# Interface swaps in a minibinder against a BrnT family toxin

The target is a BrnT family toxin from Burkholderiales.

Target sequence: MPIWDEPKRRENIRKHGYDFPGCERIFDGPVWVYEDKRVAYGELRLCAVGWFQGQVMHMTYTEREDDFQVISLREAEKYEVSKFFQEVPY

Starting binder sequence: QPPMSEEEIERQSENVFRTGIKIGMSPDEAERMKERIAAAAEEGGFTLSQFLNYASAYFRAFLERLRQ

In silico complex, binder last:
Amino acid sequence: MPIWDEPKRRENIRKHGYDFPGCERIFDGPVWVYEDKRVAYGELRLCAVGWFQGQVMHMTYTEREDDFQVISLREAEKYEVSKFFQEVPY
Amino acid sequence: QPPMSEEEIERQSENVFRTGIKIGMSPDEAERMKERIAAAAEEGGFTLSQFLNYASAYFRAFLERLRQ
Repeated sequence: MPIWDEPKRRENIRKHGYDFPGCERIFDGPVWVYEDKRVAYGELRLCAVGWFQGQVMHMTYTEREDDFQVISLREAEKYEVSKFFQEVPY
Repeated sequence: QPPMSEEEIERQSENVFRTGIKIGMSPDEAERMKERIAAAAEEGGFTLSQFLNYASAYFRAFLERLRQ
């Protein structure tokens, strides 16, 4: 079950045009997950690249016990799309 | 999962076109790919998952050719 900070949700809509409800469906199909090394210590932040709403999307999130917290959701950039297709087997 | 409607196939095929452009396909190449995938989906009665898997194979093949 995804959770989020409401200011972050509004910012994501403003910046990227995507809302957070339903973001968990990115995990319904193939996904490339990697650790976001750019963030502060003490909390594991992950990036998921996968199909969402017919597009290859990039989601930044952190795992919680039984949930995850979505931090950003946007269209994947060219290099991320290319990497996704190389990393995910079929 | 139910088979995709014609409207959904068209919508998702346009997204596939945009993805092809993003990774470096020419407009002509992306259009041909879009048309072939849409036709296969219509004939085969694809679910969305089948559609996306089929499209992913095209993208992977394209990217492999670029590396050669």

All structures and binding effects here are computed rather than measured, and may be mistaken.

## Helix 3 and the target's aromatic residues

The first mutant combines p.Phe59Tyr and p.Arg60Ser in the binder's helix 3. Phe59 rests against target Trp51 and Phe85, while Arg60 hydrogen bonds to the backbone of target Val88 and lies against Tyr90. The mutant is expected to be a weaker binder than the starting design. It cannot be placed reliably on the target, so its contacts are unknown, although serine is probably too short to reach Val88.

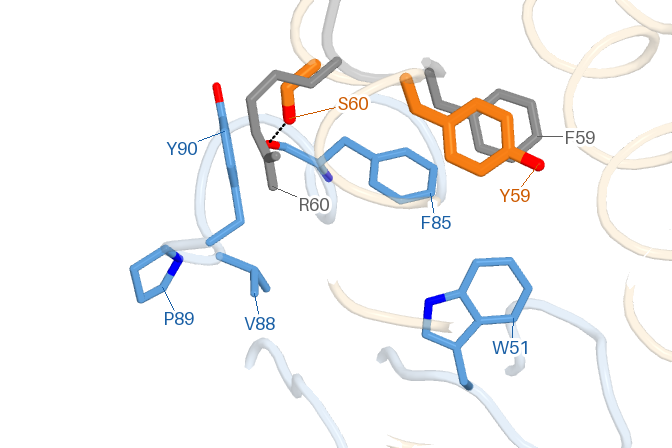
Binder swaps p.Arg60Ser and p.Phe59Tyr, with old side chains in gray, new ones in orange, and target Trp51, Phe85, Val88, Pro89 and Tyr90 in blue. Dashes in these pictures mark polar contacts in a single prediction; the description keeps to bonds found in a majority of the models.

Next, p.Phe59Tyr is paired with p.Arg67Glu, altering the ring beside target Trp51 and Phe85 and an arginine that grazes target Gln86. Weaker binding is again predicted, and no dependable complex emerges. The shared swap suggests that tyrosine's hydroxyl suits this aromatic patch poorly, but neither mutant isolates it.

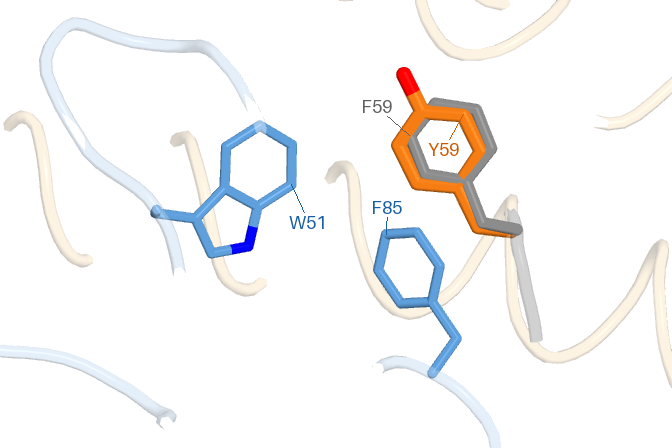
Binder swap p.Phe59Tyr beside target Trp51 and Phe85.

The swaps p.Phe59Ala and p.Arg67Ile remove that same ring and make the neighbor of target Gln86 hydrophobic. Predicted binding is about unchanged, and the starting design remains the running best. Ala59 touches target Phe85 but not Trp51, and Ile67 still only grazes Gln86. Binder Thr19 and Ile23 now meet target Trp51 and Phe85, respectively, which may compensate for the missing ring.

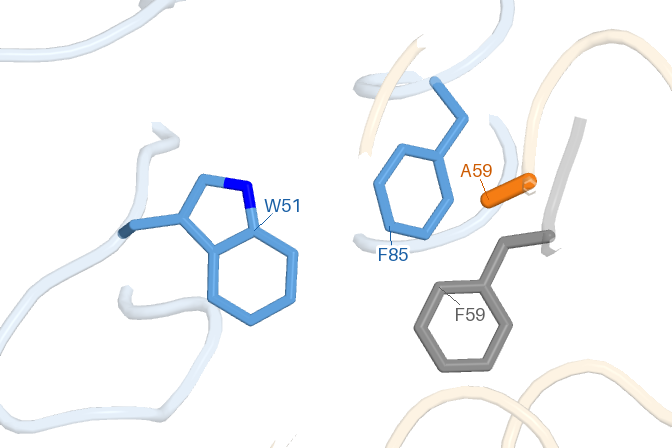
Binder swap p.Phe59Ala with target Trp51 and Phe85.

## Helix 1 near target Glu75

In helix 1, p.Arg18Tyr and p.Lys22Asn replace residues that both form salt bridges with target Glu75. Lys22 also hydrogen bonds to the backbone of target Ala76 and leans on Lys78. This mutant is expected to bind more weakly, and its position on the target is uncertain. Removing both positive charges beside Glu75 is a plausible cause, as is losing the reach of Lys22.

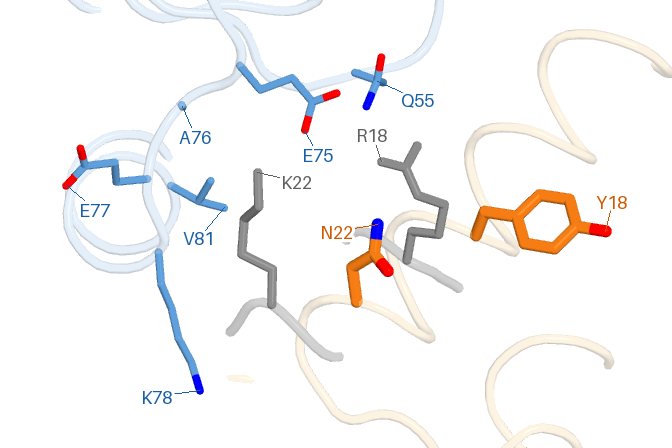
Binder swaps p.Lys22Asn and p.Arg18Tyr near target Glu75, Ala76 and Lys78.

## The surface from target Trp51 to Tyr90

The next mutant carries p.Leu52Tyr and p.Arg60Gln. Binder Leu52 sits against target Trp51, and Arg60 engages target Val88 and Tyr90. No appreciable change in binding is predicted, so neither swap is kept. Tyr52 retains Trp51 and adds a hydrogen bond to the backbone of target Gly54, while Gln60 bonds to the target backbone at Phe85 and Val88. A neutral hydrogen bond donor thus seems able to stand in for arginine, though the added contacts bring no evident benefit.

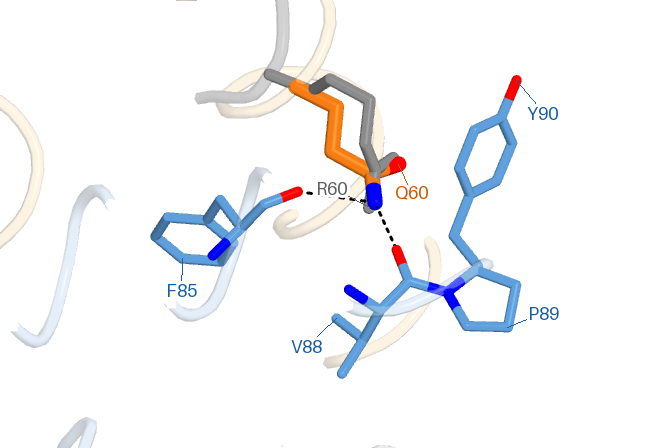
Binder swap p.Arg60Gln with target Phe85, Val88, Pro89 and Tyr90.

With p.Arg18Lys and p.Ser56Gly, the binder exchanges an arginine that pairs with target Glu75 and a serine that hydrogen bonds to target Trp51 and touches Phe85 and Tyr90. The result is expected to be a stronger binder and becomes the running best. Lys18 has no lasting partner, and Gly56 only brushes Phe85. Elsewhere, binder Thr19, Lys22 and Ala57 gain contacts with target Trp51, Val81 and Tyr90, respectively. The helices may settle differently, but the contacts do not clearly explain the gain.

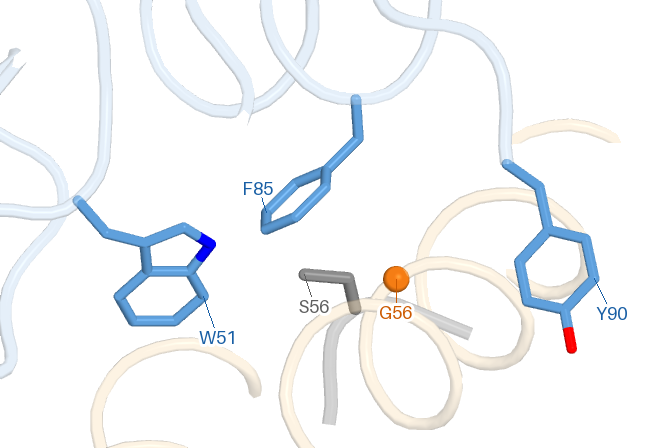
Binder swap p.Ser56Gly among target Trp51, Phe85 and Tyr90.

On this background come p.Thr19Ile and p.Leu52Glu. Both old residues touch target Trp51, and Thr19 also meets target Phe85. A far stronger binder is predicted, and both swaps are carried forward. Ile19 and Glu52 each lie against Trp51, and Glu52 hydrogen bonds to the backbone of target Gly54. Binder Asn15 gains a hydrogen bond to target Gln55, while binder Lys22 loses its salt bridge with target Glu75.

Isoleucine probably offers the indole ring a better nonpolar surface, while glutamate can accept a backbone hydrogen bond beside it. Neither swap can take sole credit, and Tyr52 bonded to Gly54 earlier without a predicted gain.

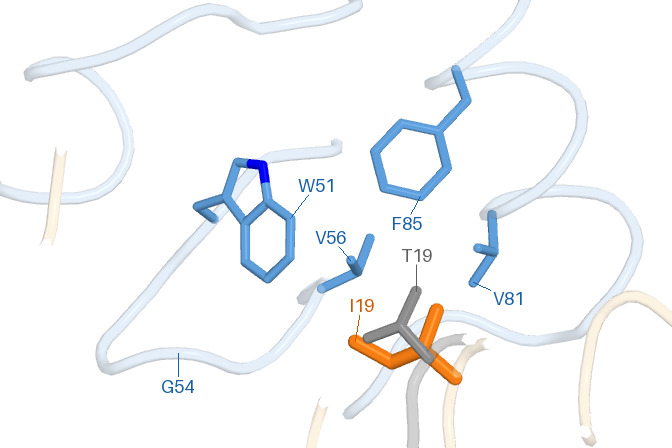
Binder swap p.Thr19Ile with target Trp51, Gly54, Val56, Val81 and Phe85.

## The target's Gly54 turn and neighboring surfaces

The swaps p.Ile23Gly and p.Glu52Gln remove a side chain resting on target Val81 and neutralize the one beside target Trp51 and Gly54. This mutant is expected to be a far weaker binder than the running best. No trustworthy bound arrangement is found. Glycine may cost both packing and helix stability, and glutamine may hold the target backbone less well than a carboxylate, but these effects cannot be separated.

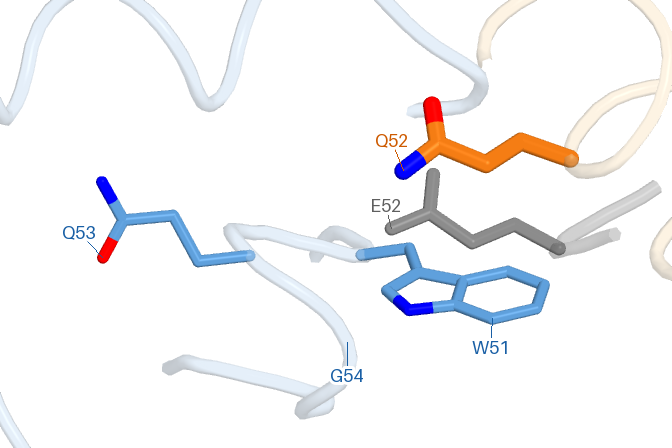
Binder swap p.Glu52Gln beside target Trp51, Gln53 and Gly54.

Another mutant joins p.Asn15Leu to p.Tyr58Glu. Binder Asn15 hydrogen bonds to target Gln55, whereas Tyr58 has no consistent contact with the target. Predicted binding falls sharply. Leu15 lies against target Gly54 without the bond to Gln55, and binder Glu52 loses its bond to Gly54. A nonpolar side chain may disturb the polar contacts at this turn, although Glu58 could also unsettle the binder's own fold.

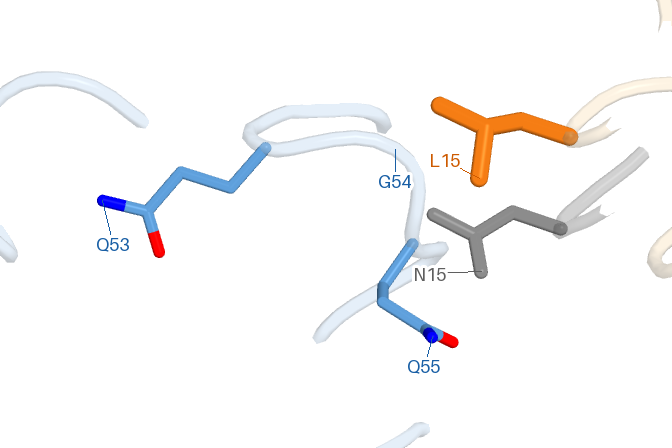
Binder swap p.Asn15Leu with target Gln53, Gly54 and Gln55.

In helix 3, p.Glu52Phe replaces the partner of target Trp51 and Gly54, and p.Phe59Tyr modifies the ring against target Phe85. A much weaker binder is expected, and the complex is too uncertain to read. The phenylalanine side chain cannot hydrogen bond to Gly54, and Tyr59 has accompanied weaker predictions before, so either swap may contribute.

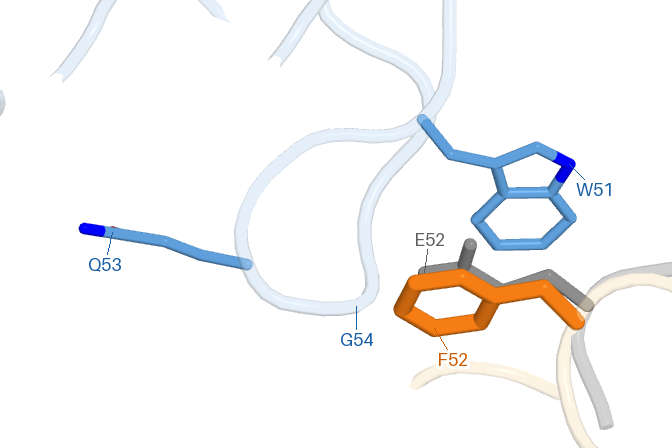
Binder swap p.Glu52Phe near target Trp51, Gln53 and Gly54.

The pair p.Asn15Tyr and p.Phe59Leu alters the binder's contacts with target Gln55 and Phe85, respectively. Binding is predicted to be far weaker. Yet Tyr15 still touches Gln55 and hydrogen bonds to the backbone of target Val56, while Leu59 keeps Phe85. The bond to Gln55 is gone, as is the contact between binder Leu63 and target Gln86. Since alanine was tolerated at position 59, the bulky Tyr15 is the likelier cause, though that comparison involves a different background.

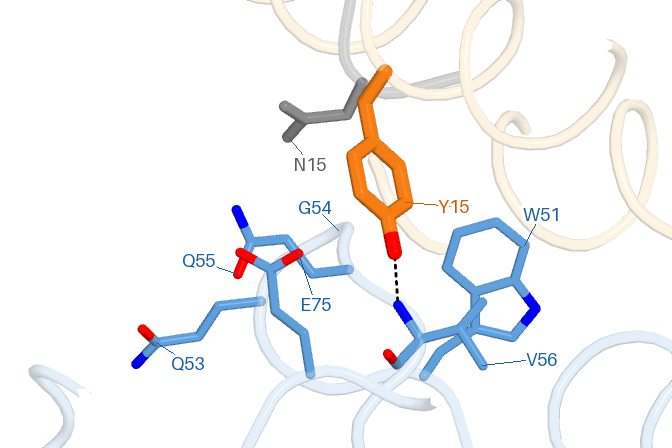
Binder swap p.Asn15Tyr with target residues including Gly54, Gln55 and Val56.

## Hydrogen bonds at the target's turn and tail

Together, p.Asn15Asp and p.Arg60Phe replace side chains that hydrogen bond to target Gln55 and the backbone of target Val88. The mutant is expected to be a far weaker binder. Asp15 merely rests on target Gly54 and Phe60 on target Gln86, and binder Glu52 loses its bond to Gly54. Neither new side chain normally donates hydrogen bonds, and Asp15 may also repel Glu52, which approaches the same turn.

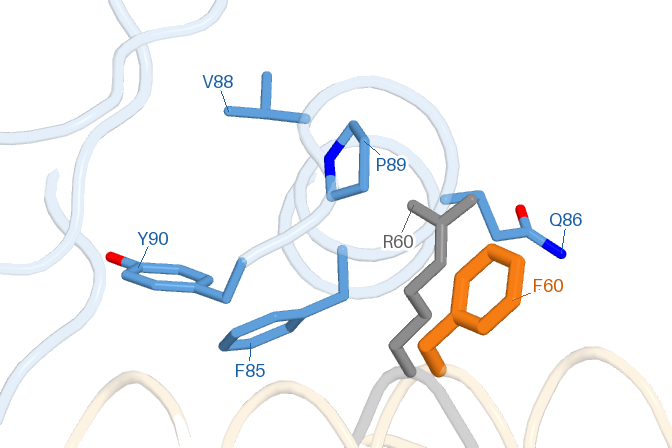
Binder swap p.Arg60Phe near target Phe85, Gln86, Val88 and Tyr90.

The swaps p.Glu52Ile and p.Arg60Met put hydrophobic side chains where the binder hydrogen bonds to the target backbone at Gly54 and Val88. The prediction is for much weaker binding, with no reliable placement on the target. Neither side chain can reproduce those bonds, which suggests that nonpolar bulk is a poor substitute at one or both sites.

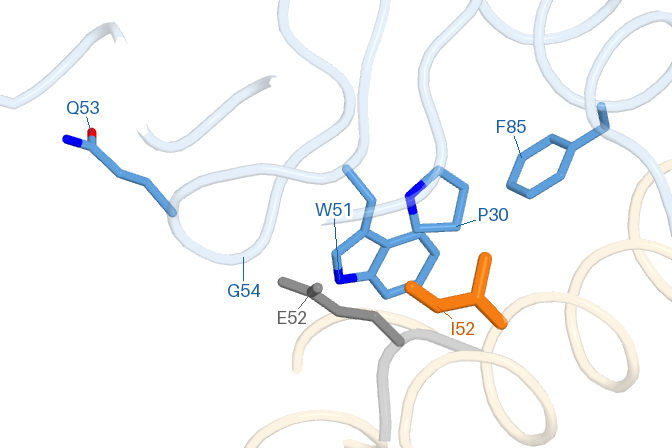
Binder swap p.Glu52Ile with target residues including Trp51, Gln53 and Gly54.

Next, p.Asn15Gln lengthens the amide bonded to target Gln55, and p.Gly56Ser restores serine where glycine skims target Trp51, Phe85 and Tyr90. This mutant is expected to bind about as well as the running best and is not adopted. Gln15 keeps the bond to Gln55, and Ser56 bonds to Trp51 and touches Phe85. Position 15 appears to accept either neutral amide, and glycine does not seem essential at 56.

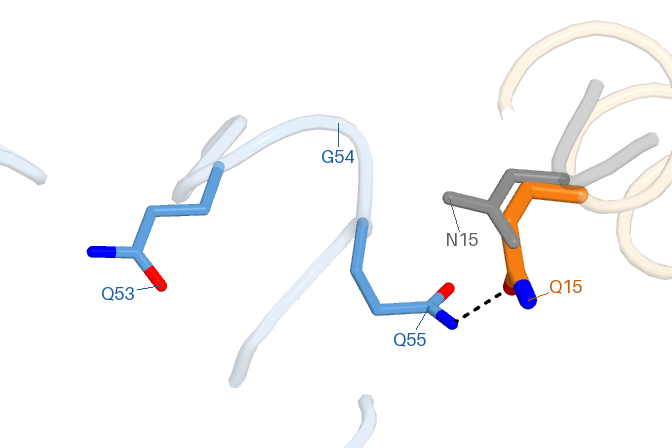
Binder swap p.Asn15Gln beside target Gln53, Gly54 and Gln55.

## The rim near target Gly54 and Tyr90

At the edges of the interface, p.Gln12Leu and p.Ala57Arg change residues that make only glancing contact, Gln12 with target Gln53 and Gly54, and Ala57 with target Tyr90. A stronger binder is expected, and it becomes the running best. Leu12 settles on Gly54 and Arg57 on Tyr90, which binder Asn53 also meets. Binder Asn15 shifts its hydrogen bond from target Gln55 to the Gly54 backbone. Leucine's nonpolar surface and arginine's long reach may both improve packing at the rim.

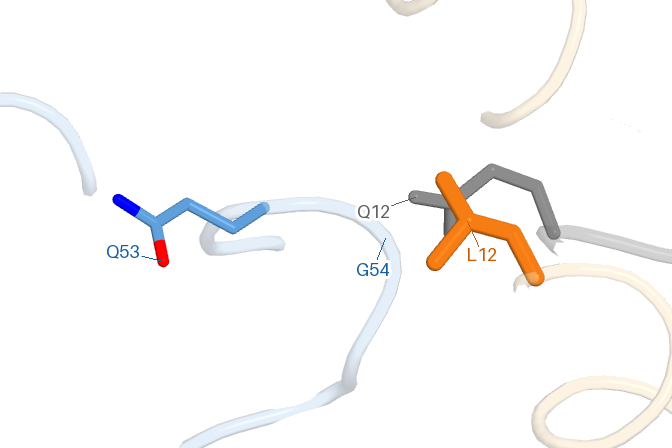
Binder swap p.Gln12Leu with target Gln53 and Gly54.

The mutant with p.Asn53Asp and p.Arg60Lys alters a neighbor of target Tyr90 and the donor to target Val88. Predicted binding stays about level, and the running best is retained. Asp53 makes only faint contact with Tyr90, while Lys60 lies against that ring and bonds to the target backbone at Phe85 and Val88. The swaps may offset each other, or each may matter little.

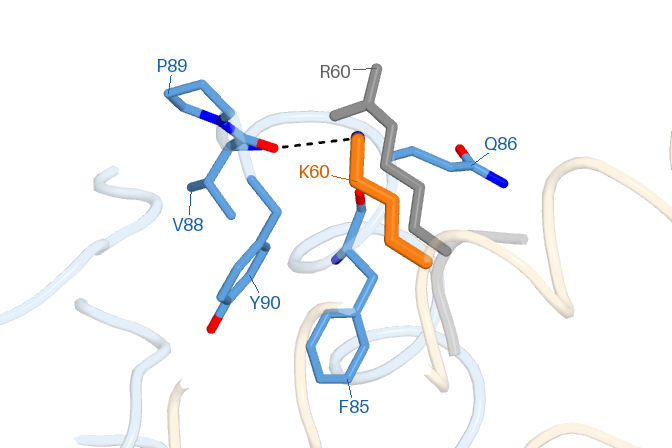
Binder swap p.Arg60Lys near target Phe85, Val88 and Tyr90.

The same p.Arg60Lys swap, at the partner of target Val88, is also combined with p.Gln1Met, at a binder terminus with no persistent target contact. Binding is expected to be essentially the same, and the swaps are not kept. Met1 grazes target Arg25, and Lys60 bonds to the target backbone at Phe85, Gln86 and Val88. Lysine appears to be an adequate replacement for arginine, with no evident advantage.

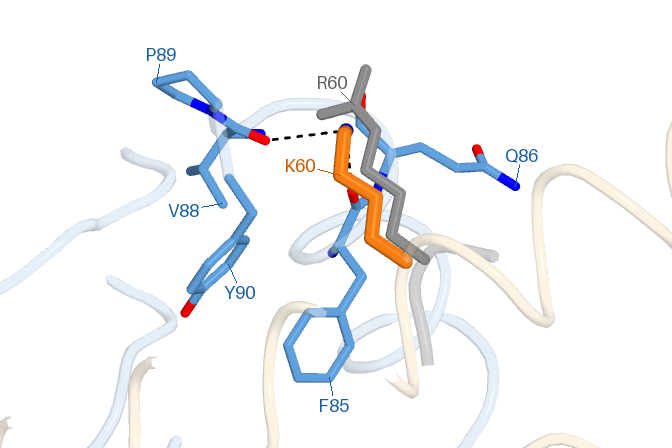
Binder swap p.Arg60Lys with target Phe85, Gln86, Val88 and Tyr90.

## The interface as a whole

The overall best design carries p.Gln12Leu, p.Arg18Lys, p.Thr19Ile, p.Leu52Glu, p.Ser56Gly and p.Ala57Arg. It is expected to be a far stronger binder than the starting design, and its interface is modelled with confidence.

Final binder sequence: QPPMSEEEIERLSENVFKIGIKIGMSPDEAERMKERIAAAAEEGGFTLSQFENYAGRYFRAFLERLRQ

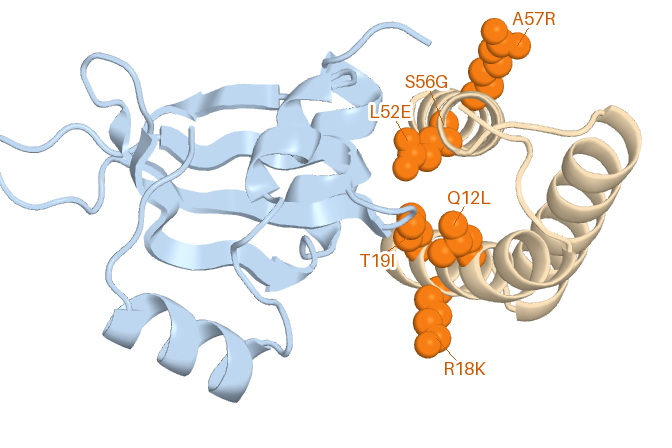
The whole final complex, with the target in pale blue, the binder in pale orange and side chains that differ from the start as orange spheres.

The predictions favor a binder that covers target Trp51, Val81 and Phe85 with nonpolar side chains, here Ile19, Ile23 and Phe59. Around this patch they favor polar groups that reach the target backbone: glutamate at binder position 52 and a neutral amide at 15 near target Gly54, and a long donor such as arginine, lysine or glutamine at 60 for target Val88. Binder Leu12 and Arg57 extend the packing at the rim, and Lys22 holds the backbone of target Ala76. Salt bridges to target Glu75 appear dispensable.

The predictions disfavor designs with tyrosine at 59, with leucine, tyrosine or aspartate at 15, or with serine or a nonpolar residue at 60. The same holds for glycine at 23, for replacing Glu52 with glutamine, phenylalanine or isoleucine, and for removing the positive charges at 18 and 22 together. Because every mutant combines swaps, each of these preferences remains an inference.